A lone glutamate stood out among the aliphatic side chains and arginines of the binding site, a patch of helices and loops on a sigma54-specific, Fis-family two-component transcriptional regulator from Alphaproteobacteria. A series of nanobody (VHH) variants was ranked against this target.

Target sequence: MLPIAQTGFMTVSLGKVLVVEDDMSVSRALARAVRSLGFDVATFGTGEELLRSPVSAGSAALLLDLHLPGLSGAELISVLRQHFPDLRIIVMTGRDIGGARDACLAAGAELYVTKPISRADLELALGAGTAAPERM

Starting nanobody: EVQLVESGGGLVQPGRSLTLSCAASGSFYTYGFSGWYRQAPGKQRELVAAINFRFTKYADSVKGRFTISRDNAKNSIYLQMNSLRPEDTALYYCARMGFFWSDKLYWGQGTQVTVSS

Structure prediction before any mutation:
């Protein structure tokens, strides 16, 4: 028990969010923001790392950087859709390149947002499923 | 500075109800994580119920009996506890996330719930 000045966490999970982001400081900031909403977070530096991971079903969403080393963009999204047909994919980009938004959405992305991700963007993205309260 | 104050605990007979309240002072991330935890003597603290901007979750042992809710205007969260059992006896803590971009979790001092004949 740690009132005031609390450090450390007890088990907290309203669901799991996946983050693919090759910039470590951006990845850590996103993880903190996502945890502030009560989600467990798994982070990966590449799409290939995510694809190799035994990530469980029931993840609330994937926050996916558009520009990654290796497999990326609409091609990565297509592969992810095949492996995880129900996963919500939110694309993040620091640079909006013509055609990328349409290609990502056509490949199965739910949302396409510019970095840095705002509070409103993250809340919208993670809540966009409009699902009833989670049942265990 | 942020503070959480729980209230509503007490001694009740099995099968009765209690409502716990947790009022926050200071700035909190209104739509961030908020939850109720409990700790019985000799046991580890466990999550009872959690809520954020959209989703709720309950421990299996309390599903159907307990309901978490939030009133943003009063900066408060509540735990409605129905059909109380002796096994629900514990010190109940409110926990809330303070800020967006932070994983710092703030805790209240706890309110005792005792369910006994």
């Amino acid at each position: 028990m740690l009132p005031i000045a609390q450090t450390g966490f007890m088990t907290v999970s309203l669901g799991k969010v996946l983050v693919v982001e090759d910039d470590m400081s951006v990845s850590r900031a996103l993880a903190r923001a996502v945890r502030s909403l009560g989600f467990d977070v798994a982070t990966f530096g590449t799409g290939e790392e995510l694809l190799r991971s035994p990530v469980s079903a029931g993840s609330a969403a994937l926050l996916l950087d558009l520009h990654l080393p290796g497999l990326s963009g609409a091609e990565l999204i297509s592969v992810l859709r095949q492996h995880f047909p129900d996963l919500r994919i939110i694309v993040m980009t620091g640079r909006d390149i013509g055609g990328a938004r349409d290609a990502c959405l056509a490949a199965g992305a739910e949302l396409y947002v510019t970095k840095p991700i705002s509070r409103a963007d993250l809340e919208l993205a993670l809540g966009a499923g409009t699902a009833a309260p989670e049942r265990m | 500075e942020v503070q959480l104050v729980e209230s509503g605990g007490g001694l009740v007979q099995p099968g009765r109800s209690l409502t716990l309240s947790c009022a926050a002072s200071g700035s909190f991330y209104t739509y961030g994580f908020s939850g109720w935890y409990r700790q019985a003597p000799g046991k580890q603290r466990e999550l009872v119920a959690a809520i954020n901007f959209r989703f709720t979750k309950y421990a299996d042992s309390v599903k159907g009996r307990f309901t978490i809710s939030r009133d943003n205007a009063k900066n408060s969260i509540y735990l409605q506890m129905n059909s109380l059992r002796p096994e629900d006896t514990a010190l109940y803590y409110c926990a809330r996330m303070g800020f967006f971009w932070s994983d710092k979790l703030y805790w209240g001092q706890g309110t005792q719930v005792t369910v006994s004949s």

All structures were predicted, and each effect reflects a computed assessment of the interface rather than a measurement. Residues were numbered sequentially along each chain, not by an antibody scheme. Every change was made in the nanobody, and each variant was compared with the working design, the highest-ranked sequence up to that point.

## Variant 1: M97->S and D103->I

The CDR3 changes M97->S and D103->I gave a large predicted loss and were dropped. M97 had rested against target S36, and D103 against target R32 and R35, but the variant could not be placed reliably. Shortening the methionine or removing a negative charge beside the arginines could each have been responsible.

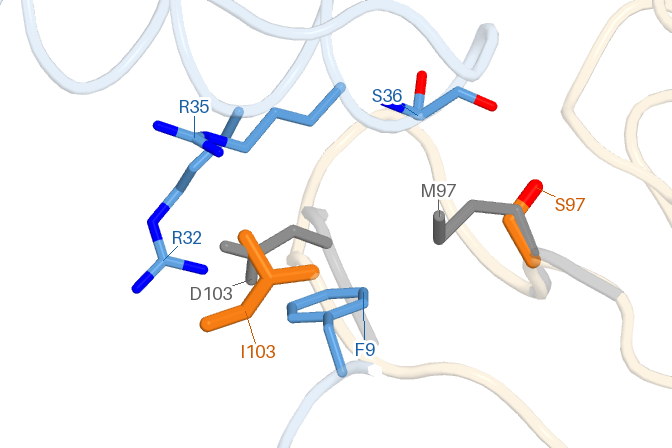
M97->S and D103->I on the earlier pose near target R32, R35 and S36, with old side chains gray, new ones orange and target residues blue. In every panel, a dashed line is a polar contact in that particular model; only those that persist from model to model count as bonds in the text.

## Variant 2: I51->D

With I51->D in CDR2, the design ranked far lower and was set aside. I51 had only grazed target L14, so its contacts did not explain why no dependable complex emerged. Aspartate may have disturbed the nanobody's own hydrophobic packing.

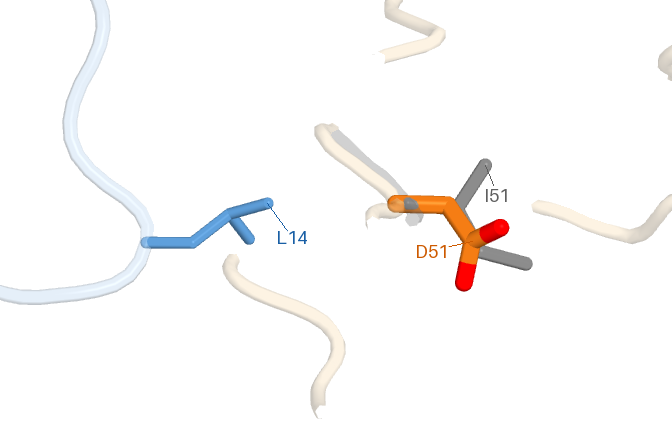
I51->D overlaid on the earlier pose beside target L14.

## Variant 3: Y29->R and F100->W

Combining Y29->R in CDR1 with F100->W in CDR3 made the modelled interaction much weaker, and neither was kept. Y29 had lain against target S36, L37 and R119 and hydrogen-bonded to E123, the site's glutamate. F100 had contacted target A33, S118, R119 and L122. The variant's placement was uncertain, leaving repulsion from target R119 and crowding by the larger indole as possible causes.

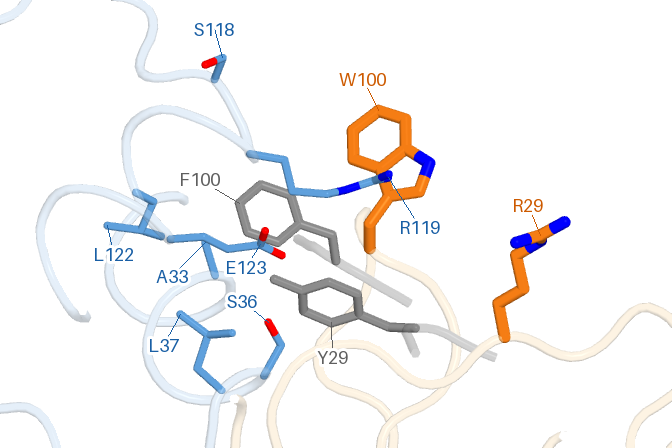
Y29->R and F100->W on the earlier pose among target A33, S36, L37, R119, L122 and E123.

## Variant 4: T56->H and W101->E

The variant carrying T56->H in CDR2 and W101->E in CDR3 ranked lower and was discarded. T56 had only skirted target L14 and E134, whereas W101 had covered target A29 and A33. No trustworthy arrangement was found afterwards. A carboxylate would be expected to suit those helical alanines poorly, although the histidine may also have contributed.

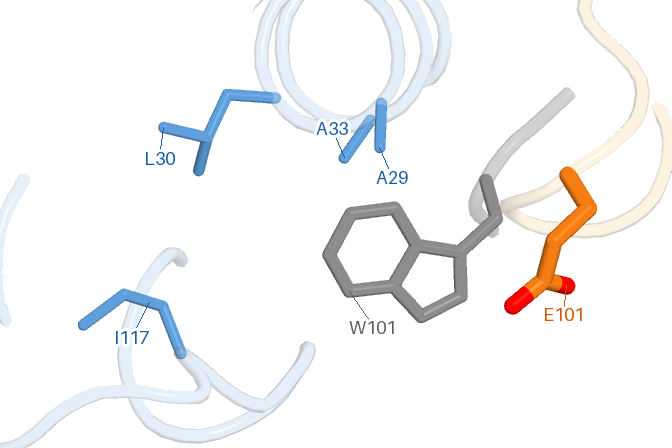
W101->E with target A29, L30, A33 and I117.

## Variant 5: R54->H

A large predicted loss followed R54->H in CDR2, so arginine stayed. R54 had leaned on target G127 at the end of a helix, and the variant had no well-defined binding mode. Histidine may have lacked the reach or positive charge that suits the exposed carbonyls of a helix end.

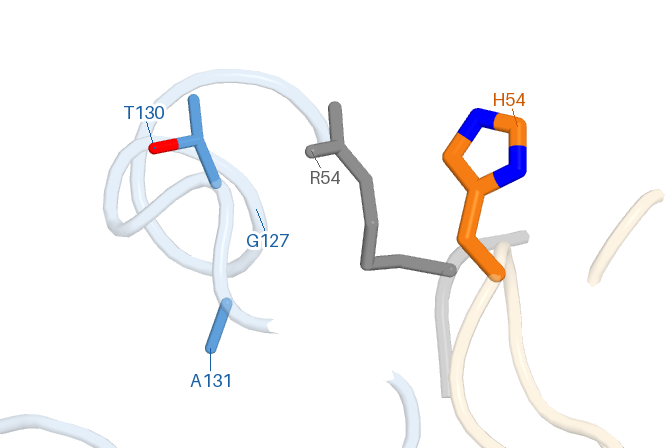
R54->H on the earlier pose near target G127, T130 and A131.

## Variant 6: I51->Y and F53->Y

The modelled interaction became weaker with the CDR2 pair I51->Y and F53->Y, which was not retained. I51 had been marginal to target L14, while F53 had nestled among target L37, E123, L126 and G127. The new contacts were uncertain. A hydroxyl may have been costly in that largely nonpolar recess, or the ring at position 51 may have distorted the loop.

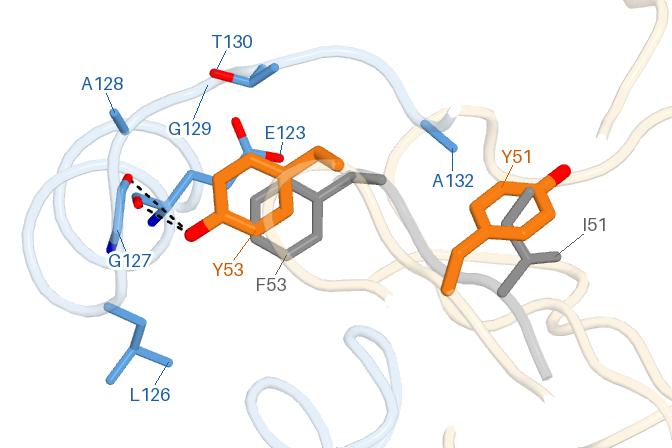
I51->Y and F53->Y with target E123, L126, G127 and T130.

## Variant 7: K57->G

K57->G in CDR2 produced a predicted gain and entered the working design. The lysine had contacted target L14 and hydrogen-bonded to the backbone of target S13, whereas glycine only brushed that loop. Elsewhere, nanobody Y31, F53 and F55 gained contacts with target E123, F39 and L14, respectively, while nanobody D103 lost its packing against target R35. Removing the long side chain may have let the aromatic residues settle more closely, outweighing the lost hydrogen bond.

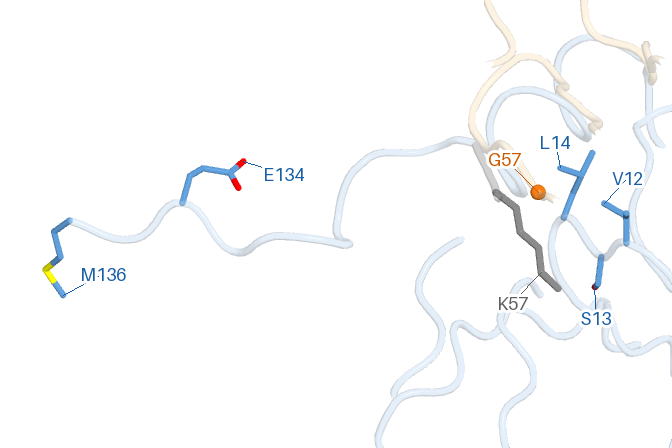
K57->G beside target V12, S13 and L14.

## Variant 8: F53->M

The CDR2 change F53->M ranked far below the working design and was rejected. The phenyl ring had met target L37, F39 and G127, and without it the nanobody could not be positioned with confidence. Since methionine is also nonpolar, the ring's flat, rigid shape probably mattered as well as its hydrophobicity.

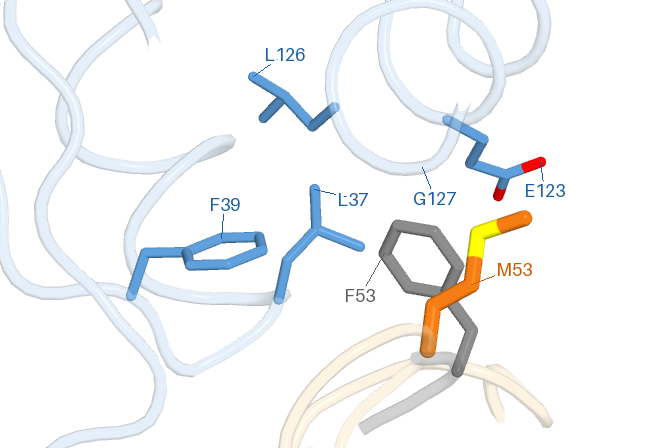
F53->M on the earlier pose among target L37, F39, E123, L126 and G127.

## Variant 9: F100->T

F100->T in CDR3 left the ranking essentially unchanged, and phenylalanine was retained. F100 had sat against target A33, R119 and L122, while threonine made only glancing contact with target S36 and R119. Nanobody W101 gained contact with target L122, and nanobody Y29 lost packing against target E123. The neighbouring tryptophan may have partly compensated for the missing ring.

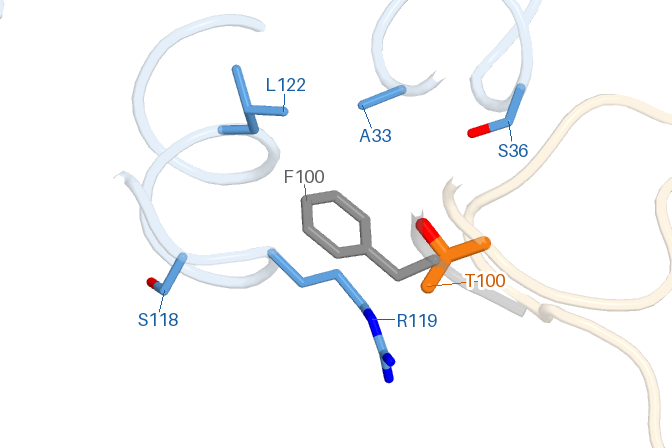
F100->T with target A33, S36, R119 and L122.

## Variant 10: Y31->E and K104->E

Together, Y31->E in CDR1 and K104->E in CDR3 strengthened the modelled interaction, and both were carried forward. Position 31 lay against target E123 before and after, and position 104 had no persistent target contact in either form. These contacts did not explain the gain, particularly as like charges now adjoined. A more negative nanobody may have suited the site's arginines, but neither change was tested alone.

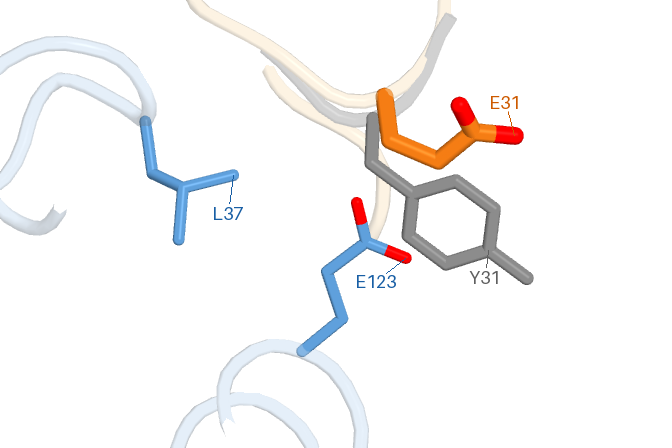
Y31->E beside target L37 and E123.

## Variant 11: F99->Q

F99->Q in CDR3 was neutral in the prediction and was not adopted. Both residues made only faint contact with target S36, suggesting that the ring contributed little to the interface.

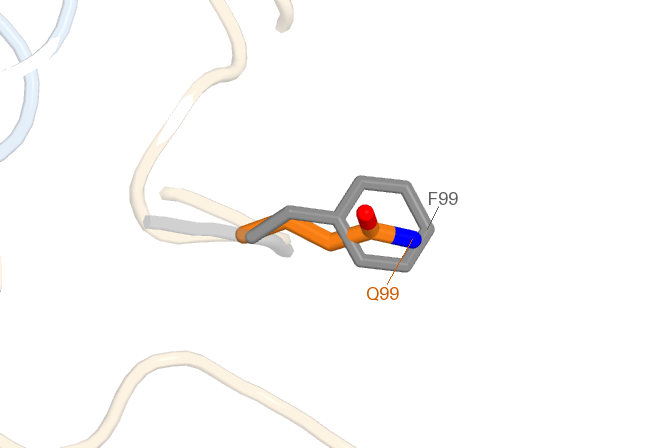
F99->Q, with no target residue near enough to be drawn.

## Variant 12: G32->R

Introducing G32->R in CDR1 caused a large predicted loss, and glycine remained. G32 had lightly touched target S36 and L37, and the variant gave no reliable complex. Arginine may have crowded this spot or altered the loop, disrupting the adjacent backbone hydrogen bond between nanobody F33 and target S36.

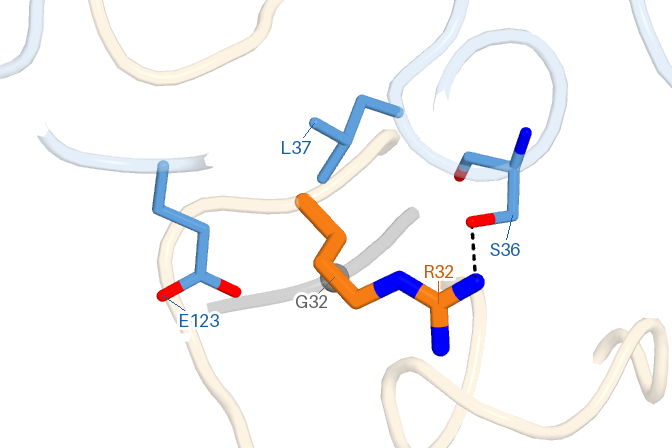
G32->R with target S36, L37 and E123.

## Variant 13: R54->T and G57->L

With R54->T and G57->L in CDR2, the modelled interaction grew much weaker, and the working design stood. R54 had lain against target G127 and hydrogen-bonded to its backbone, while G57 had skimmed target V12, S13 and L14. The variant's position was unresolved. The result agreed with the earlier preferences for arginine at 54 and glycine at 57, though the cost could not be divided between them.

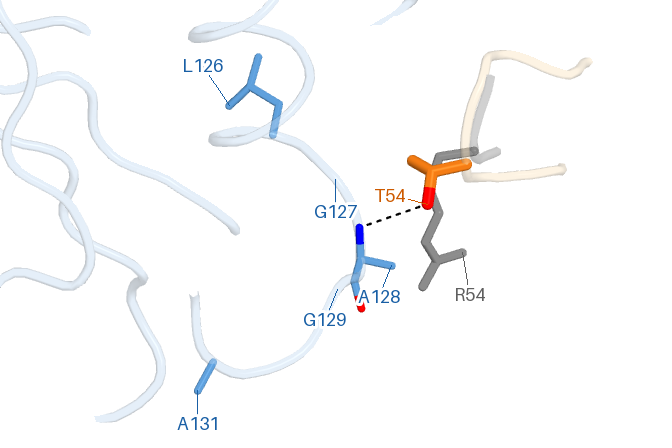
R54->T near target L126, G127, A128 and G129.

## Variant 14: A50->L and N52->F

The CDR2 changes A50->L and N52->F ranked far lower and were both dropped. Each original residue had contacted target L14, and N52 had also hydrogen-bonded to the backbone of target L37. No convincing placement remained. Phenylalanine cannot form a side-chain hydrogen bond of that kind, and either larger residue may have overfilled the space beside target L14.

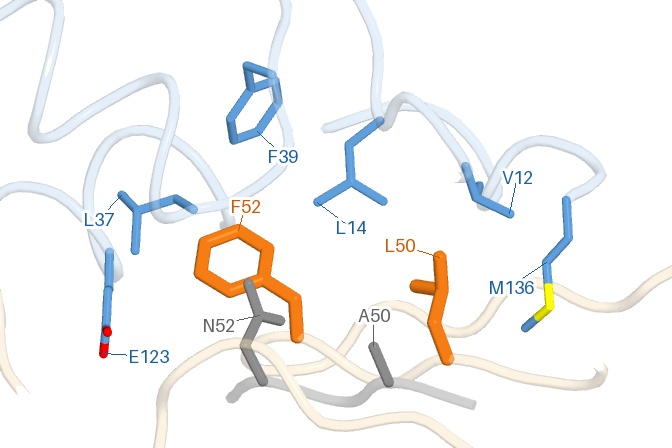
A50->L and N52->F with target V12, L14, L37 and F39.

## Variant 15: E31->N and F99->N

A predicted gain accompanied E31->N in CDR1 and F99->N in CDR3, and both were kept. N31 preserved the contact with target E123 and added a hydrogen bond to it, while position 99 still only grazed target S36. Target R32 also gained a backbone hydrogen bond with nanobody W101 and a contact with nanobody D103. Replacing a like charge with a donor beside the glutamate was a plausible cause, but an effect of N99 on CDR3 could not be excluded.

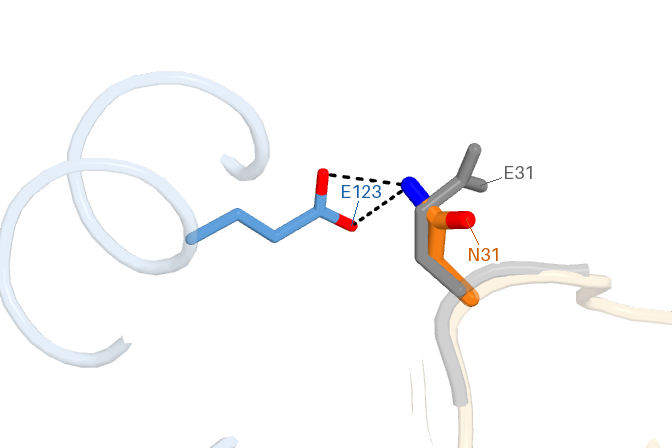
E31->N beside target E123.

## The resulting design and the site's preferences

The best design overall carried Y31->N, K57->G, F99->N and K104->E. It ranked far higher than the start, and its interface was predicted with moderate confidence.

Final nanobody: EVQLVESGGGLVQPGRSLTLSCAASGSFYTNGFSGWYRQAPGKQRELVAAINFRFTGYADSVKGRFTISRDNAKNSIYLQMNSLRPEDTALYYCARMGNFWSDELYWGQGTQVTVSS

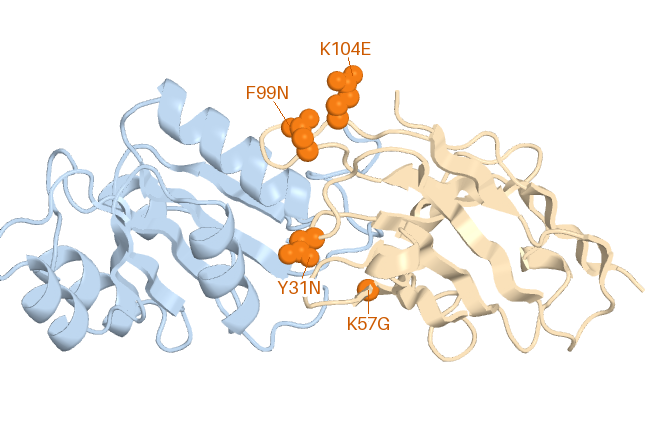
The whole final complex, with the target pale blue, the nanobody pale orange and side chains that differ from the start as orange spheres.

In CDR2, the predictions favored phenylalanine at 53 against target L37 and F39, arginine at 54 reaching the backbone of target G127, and glycine at 57. Beside target L14, they favored a small residue at 50 together with a hydrogen-bonding asparagine at 52. In CDR1, the preferred arrangement offered neutral donors, Y29 and N31, to target E123 and kept glycine at 32, next to the backbone bond between nanobody F33 and target S36.

In CDR3, the favored design placed M97 against target L2 and S36, the broad ring of W101 over target A29 and A33, and D103 in a salt bridge with target R35, although these positions were varied only in pairs. Nanobody positions 99 and 100 each tolerated a polar replacement for phenylalanine. The predictions argued against aspartate at 51, a bulky side chain at 32 and the replacements tried for F53 and R54. Less directly, they discouraged crowding target L14 or putting charged residues in place of nanobody Y29 and W101.